# Changing a minibinder against the RelE/StbE replicon stabilization toxin

Target, the RelE/StbE replicon stabilization toxin: MKRVSVRLTPEAEKIYESLISKASHSKQEETILNAFHQKIELIKNDVHYGNPVAKRLIPSEYKTKYEVKNLFRVELPGFWRMLYTLTTGNPDIDTLVIVIDIIDHKKYDKVFGYKR

Starting binder: MSKEEFKAEKEEVIKKAEEVKTDEAREALAAELKKKAKEVGLNTPLGKVILKAGQILEVVKETYLAVNYAKAILKNA

Folding the sequences together gives this model.
Amino acid sequence: MKRVSVRLTPEAEKIYESLISKASHSKQEETILNAFHQKIELIKNDVHYGNPVAKRLIPSEYKTKYEVKNLFRVELPGFWRMLYTLTTGNPDIDTLVIVIDIIDHKKYDKVFGYKR
Amino acid sequence: MSKEEFKAEKEEVIKKAEEVKTDEAREALAAELKKKAKEVGLNTPLGKVILKAGQILEVVKETYLAVNYAKAILKNA
């Protein structure tokens, strides 16, 4: 069985920790955090779970900062989304899932531009 | 329990979590923390936070995320 590991970029890690901090006193952030973990489990079982983002639509910010060659989008509650890329890991890992960002709809529209 | 003792107990657990590198170690620490929480008392502040950390380590199947989440809960308490 191929091994799948998950890592976060520094930016995604900051957002993840912010969700953890808020979840103790916010049902919305608790729901988002729990959904994030559930989606990670789905991605570990099928790394193509997310909706692929066409290469021409991948934000330049992600290309320059993280050298992203592929990008997948997963919807979370509250119009939040997580974005991940697939790459090869070290010799002990067949597939590495890197969570690039975890964002609400306002930041999604800013990063990807307005889309219908 | 004093503030110093509470902090020391949390730091001990944080150090154990930082040493977790494998799924087997994660599952073992989850069981250890759930047992420790019961021994400390599930109605105590320390028991509650240790139980939460143990539950996180059990439920979150990606060890990297589980460790980071458990550490954050302990640090925030």

All structures and outcomes here are computed predictions, not experimental measurements.

## T22S+A77V

Is T22S+A77V a predicted improvement over the starting binder, the first template?

Prediction: No, it is a step backward. The binder's Thr22 and Ala77 lie in loops and make no lasting contact with the target, nor do their replacements. The contacts do not explain the loss.

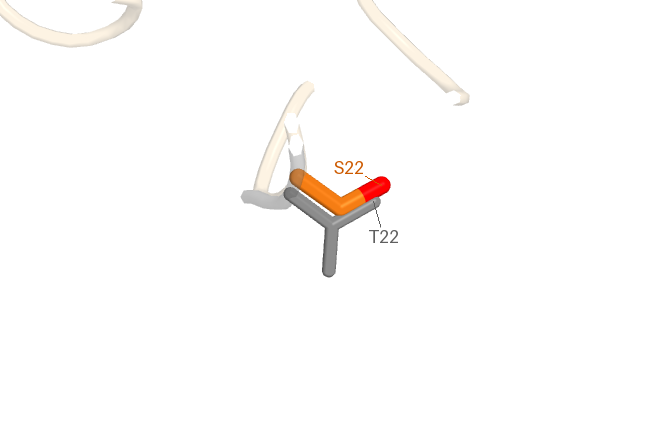
T22S, with no target residue near enough to draw; close-ups show old side chains in gray, new ones in orange and target residues in blue. Dashes in these pictures mark polar contacts in a single prediction; the description keeps to bonds found in a majority of the models.

## V60F+N76F

Is V60F+N76F expected to outperform the template?

Prediction: No, it underperforms badly. In the template, loop residue Val60 rests on the target's His37, and Asn76 in helix 4 grazes the target's Ile20 and Ser21. With phenylalanine at both positions, the binder has no reliable placement. Either ring may be too bulky for its site.

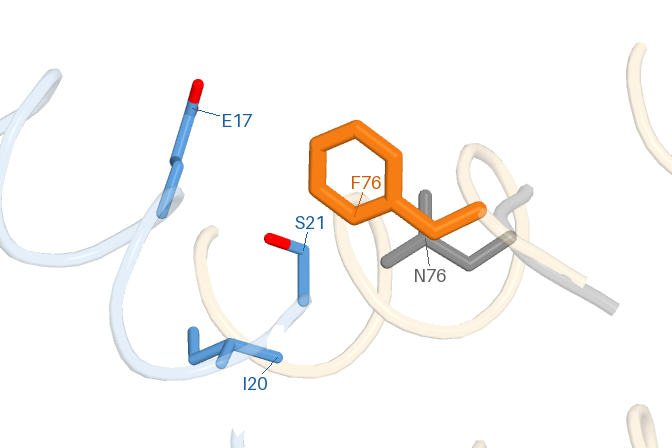
N76F beside the target's Glu17, Ile20 and Ser21.

## Q55E+Y69N

Does Q55E+Y69N weaken predicted binding?

Prediction: Yes, greatly. The binder's Gln55, in helix 3, has no stable target partner, but its Tyr69, in helix 4, lies against the target's Ile20, Leu33 and His37. The variant cannot be placed with confidence, plausibly because a small, polar asparagine cannot cover that largely nonpolar patch.

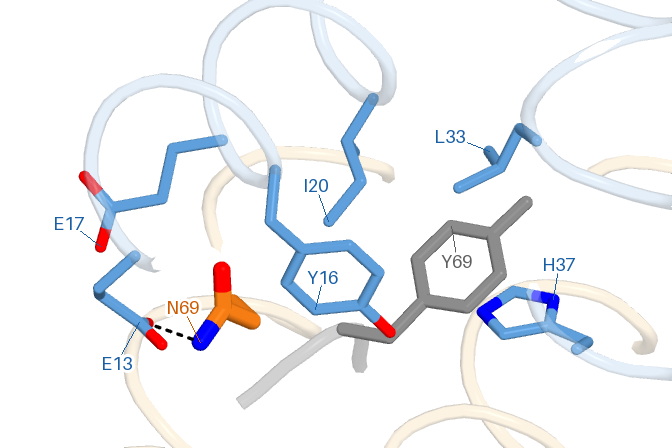
Y69N with target residues including Tyr16, Ile20, Leu33 and His37.

## V60Q+Y64D

Does V60Q+Y64D hurt or help modelled binding?

Prediction: It hurts severely. The binder's Val60 normally meets the target's His37, while Tyr64 in helix 4 lies along the target's Arg7 and Leu8. No convincing binding mode remains. Both changes replace packing surface with more polar groups, so either could be responsible.

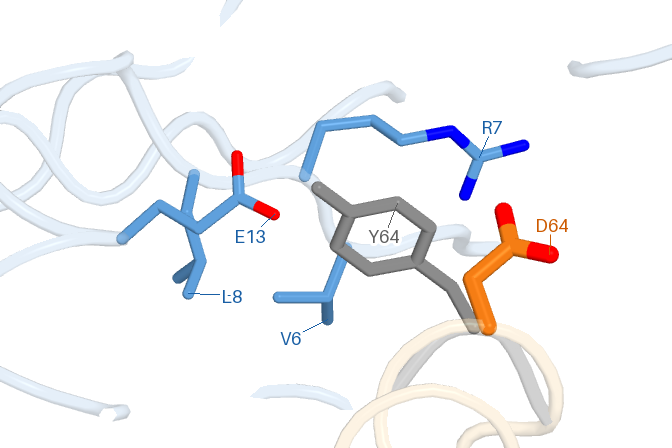
Y64D laid onto the template's pose, near the target's Val6, Arg7, Leu8 and Glu13.

## E62F+N76F

Is E62F+N76F a predicted improvement over the template?

Prediction: No, it is a large step backward. The binder's loop residue Glu62 touches the target's Val6 and forms a salt bridge with its Lys44. Phenylalanine cannot make that bridge, and the variant's placement is uncertain. N76F, at the edge of the interface, appears in a large loss again and may also contribute.

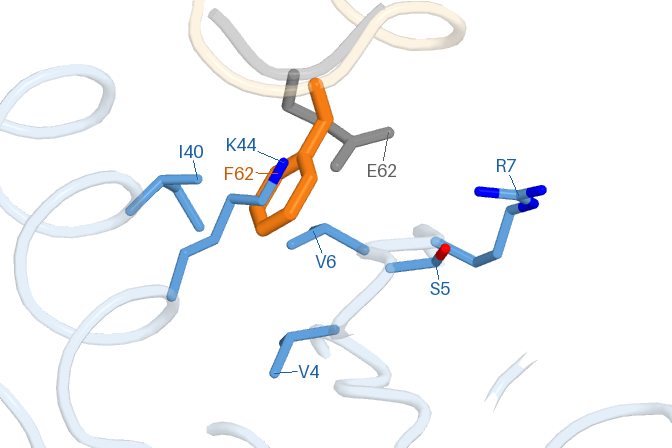
E62F laid onto the template's pose, with target residues including Val6, Ile40 and Lys44.

## E62D+L65H

Is E62D+L65H expected to outperform the template?

Prediction: No, it underperforms. Leu65, in the binder's helix 4, nestles among the target's Leu8, Tyr16, Phe36 and Ile40. The variant sits differently, with neither Asp62 nor His65 holding a contact, so this packing and the bridge to the target's Lys44 disappear. Polar histidine probably suits the hydrophobic pocket poorly, though its effect is not isolated.

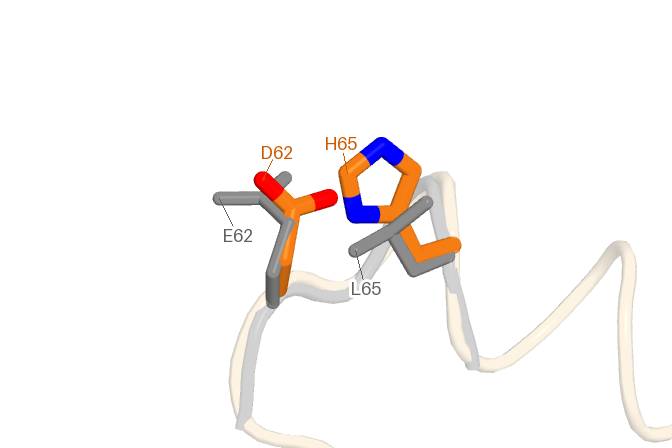
L65H and E62D with the old binder overlaid and no target residue near enough to draw.

## V59T+N76Q

Does V59T+N76Q weaken predicted binding?

Prediction: No, modelled binding is much stronger, and this variant becomes the template. Where the binder's Asn76 only brushes the surface, Gln76 hydrogen-bonds to the backbone of the target's Glu17 and packs against its Ser21. The binder's Tyr69 also gains contact with the target's Tyr16.

Glutamine's extra methylene plausibly brings the amide within reach of the backbone. Position 59, in helix 3, has no lasting target contact before or after, but an indirect contribution from Thr59 remains possible.

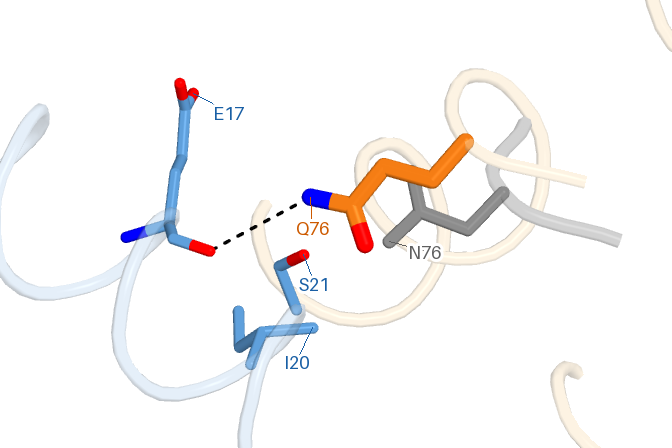
N76Q beside the target's Glu17, Ile20 and Ser21.

## E62D+N68Q

Does E62D+N68Q hurt or help modelled binding?

Prediction: It helps, and both changes join the template. Like Glu62, the binder's Asp62 makes a salt bridge with the target's Lys44 and a backbone hydrogen bond to its Glu41. However, the shorter side chain gives up packing on the target's Val6 and Ile40 and sits near Glu41's negative charge. In helix 4, Gln68 skims the target's Glu13 and Tyr16, just as Asn68 does. These contacts offer no clear reason for the gain.

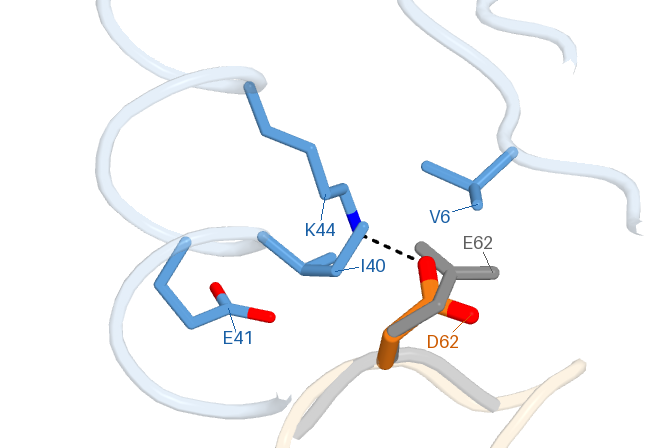
E62D among the target's Val6, Ile40, Glu41 and Lys44.

## N43D+D62E

Is N43D+D62E a predicted improvement over the template?

Prediction: No, it is a step backward. The restored Glu62 regains the target's Val6 and Ile40 and keeps the salt bridge, but lacks the backbone hydrogen bond to the target's Glu41. Binder loop position 43 has no steady partner in either form. The missing bond might matter, but N43D could also act indirectly.

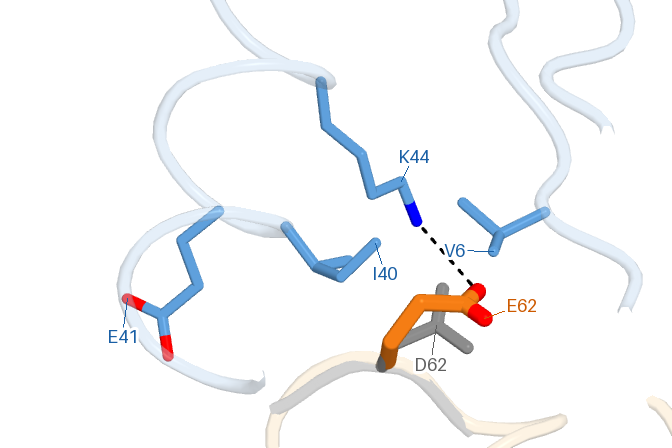
D62E among the target's Val6, Ile40, Glu41 and Lys44.

## V13A+D62E

Is V13A+D62E expected to outperform the template?

Prediction: No, it underperforms. Here the binder's Glu62 keeps the backbone bond to the target's Glu41, so losing that bond cannot be a general explanation. Neither Val13 nor Ala13, in helix 1, engages the target, and the cause stays open.

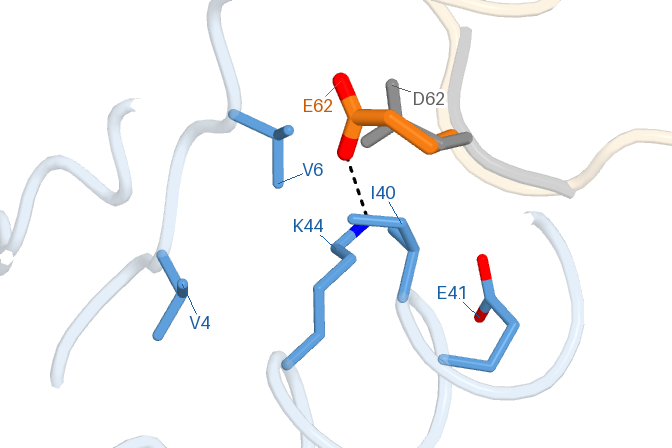
D62E with the target's Val4, Val6, Ile40, Glu41 and Lys44.

## E27I+D62E

Does E27I+D62E weaken predicted binding?

Prediction: No, it is about unchanged, and the template stays. The binder's Glu62 keeps the bridge and backbone bond, adds packing on the target's Val6 and Ile40, and remains near its like-charged Glu41. Position 27, in helix 2, holds no target contact. Either glutamate costs little or Ile27 compensates indirectly.

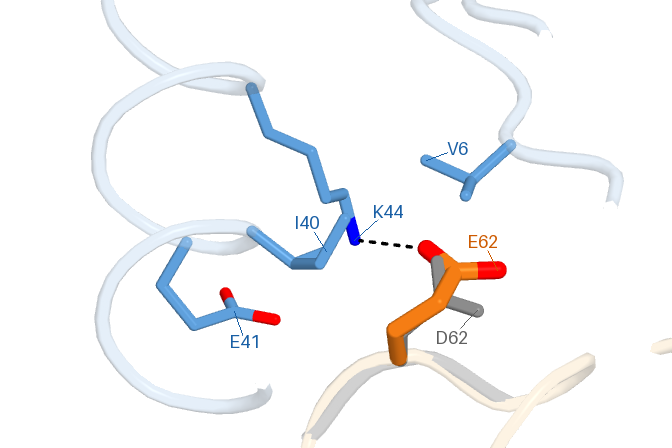
D62E beside the target's Val6, Ile40, Glu41 and Lys44.

## Y64Q+L65F

Does Y64Q+L65F hurt or help modelled binding?

Prediction: It hurts greatly. In the template, Tyr64 covers the target's Val6, Arg7 and Leu8, while Leu65 fills the hydrophobic pocket and makes a backbone hydrogen bond to the target's Tyr16. The variant moves elsewhere: Gln64 grazes the target's Glu67, and Phe65 meets the target's Tyr66, Thr85, Thr87 and Ile98. Losing one ring or crowding the pocket with another may make the original site unfavorable.

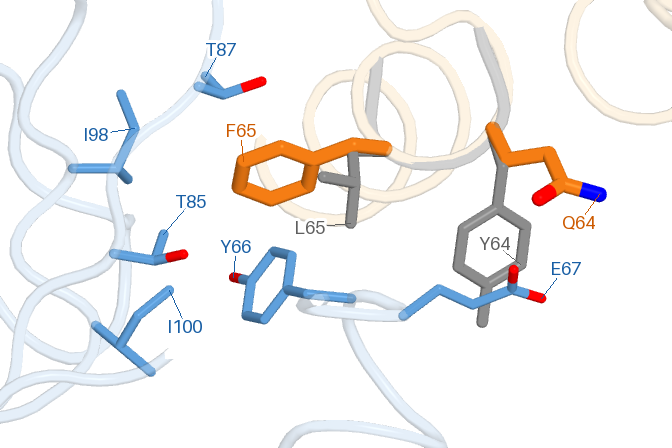
L65F and Y64Q with the old binder overlaid, near the target's Tyr66, Glu67, Thr85, Thr87, Ile98 and Ile100.

## A30V+D62E

Is A30V+D62E a predicted improvement over the template?

Prediction: No, it is a setback. Binder position 30, in helix 2, has no stable target contact with either side chain. Glu62 makes the same contacts as in E27I+D62E, which is on par, so the interface does not account for the difference.

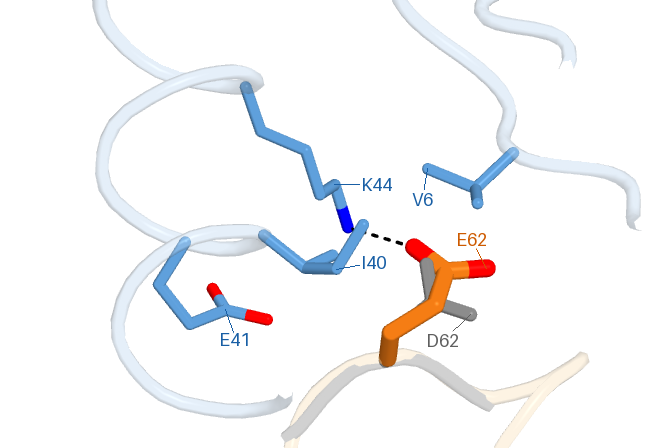
D62E near the target's Val6, Ile40, Glu41 and Lys44.

## D62N+Q68H

Is D62N+Q68H expected to outperform the template?

Prediction: No, it falls far short. Asparagine resembles the binder's Asp62 in size but lacks the charge that pairs with the target's Lys44, and no dependable pose emerges. Since the binder's Gln68 only skims the target, the lost charge is the likelier cause, although His68 could also interfere.

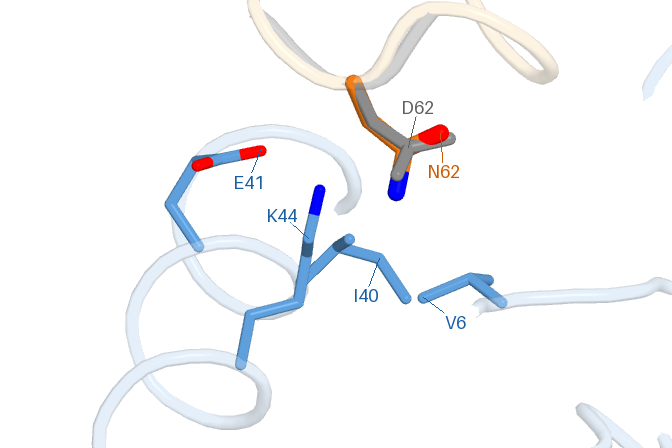
D62N laid onto the template's pose, near the target's Val6, Ile40, Glu41 and Lys44.

## G54A+D62E

Does G54A+D62E weaken predicted binding?

Prediction: Yes, it is expected to be weaker. The binder's Glu62 retains the bridge and backbone bond and again reaches the target's Val6 and Ile40, so added contact need not mean a better design. Position 54, in helix 3, has no steady target partner either way, leaving the loss unexplained.

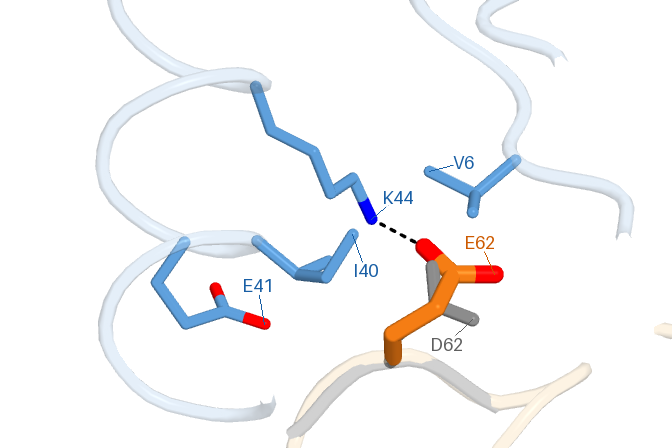
D62E with the target's Val6, Ile40, Glu41 and Lys44.

## D62A+Y69F

Does D62A+Y69F hurt or help modelled binding?

Prediction: It hurts severely. Ala62 cannot bridge to the target's Lys44, and Phe69 removes the hydroxyl from a ring that lies against the target's Tyr16, Ile20, Leu33 and His37. The variant has no reliable placement. This fits the other losses of charge at binder position 62, but the hydroxyl may matter too.

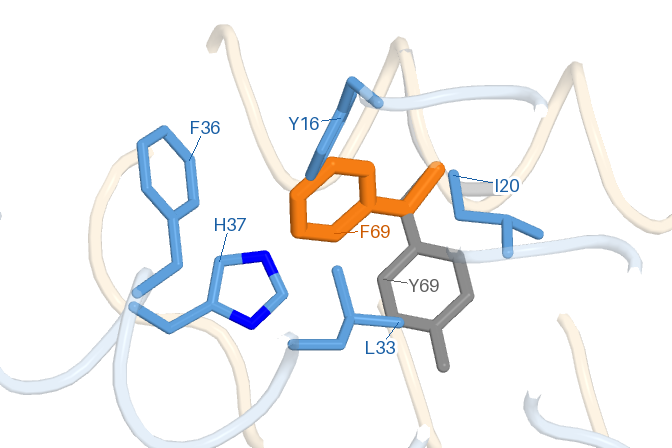
Y69F laid onto the template's pose, near the target's Tyr16, Ile20, Leu33, Phe36 and His37.

## L65F+A72D

Is L65F+A72D a predicted improvement over the template?

Prediction: No, it is a major step backward. Ala72, in the binder's helix 4, sits against the target's Ile20, where aspartate would press a charge onto a hydrocarbon surface. Phe65 may also overfill leucine's pocket. Either could explain why no trustworthy pose is found.

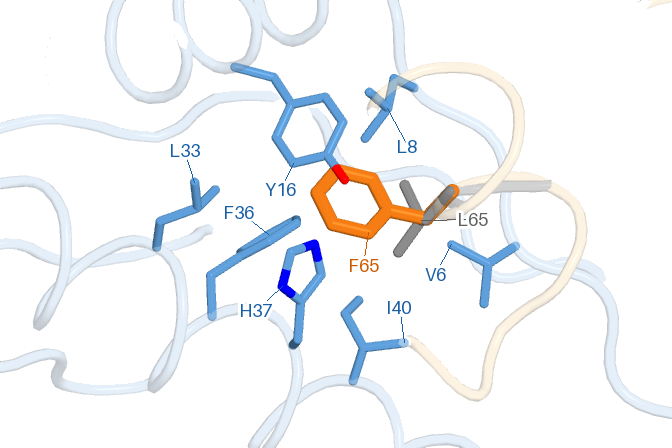
L65F laid onto the template's pose, with target residues including Leu8, Tyr16, Phe36 and Ile40.

## Y64I+L65D

Is Y64I+L65D expected to outperform the template?

Prediction: No, it underperforms by a wide margin. Ile64 lacks the flat ring that covers the target's strand from Val6 to Leu8, and Asp65 would bury a charge in the hydrophobic pocket. The binder's placement becomes uncertain, and both changes are plausible causes.

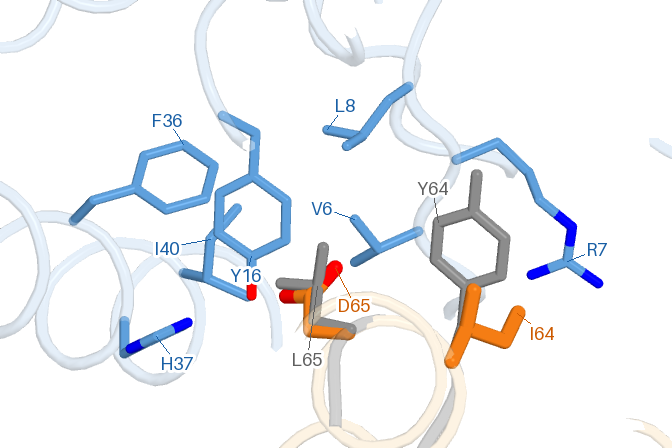
L65D and Y64I laid onto the template's pose, with target residues including Arg7, Leu8, Tyr16, Phe36 and Ile40.

## What the target wants from a binder

The best design carries V59T+E62D+N68Q+N76Q. It is predicted to bind far better than the start, with a confidently modelled interface.

Final binder: MSKEEFKAEKEEVIKKAEEVKTDEAREALAAELKKKAKEVGLNTPLGKVILKAGQILETVKDTYLAVQYAKAILKQA

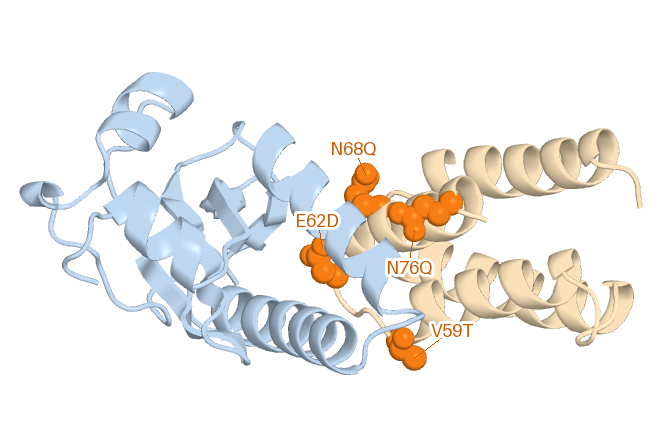
The final complex, with the target pale blue, the binder pale orange and side chains that differ from the start as orange spheres.

The predictions favor a hydrophobic face on the binder's helix 4. Leu65 fits among the target's Leu8, Tyr16, Phe36 and Ile40. Tyr64 covers the target's strand, Tyr69 spans its Tyr16, Ile20, Leu33 and His37, and the binder's small Ala72 and nonpolar Ile73 meet the target's Ile20. In the preceding binder loop, Val60 and Lys61 rest on the target's His37 and Glu41, respectively.

Polar contacts flank this face. The predictions favor an acid at binder position 62, facing the target's Lys44, with aspartate usually ahead of glutamate, and glutamine at position 76, reaching the backbone of the target's Glu17.

They disfavor variants that neutralize binder position 62, replace either interface tyrosine, put a polar or aromatic residue at 65, add charge at 72 or place phenylalanine at 76. Because every variant pairs changes, these preferences for single positions remain inferences.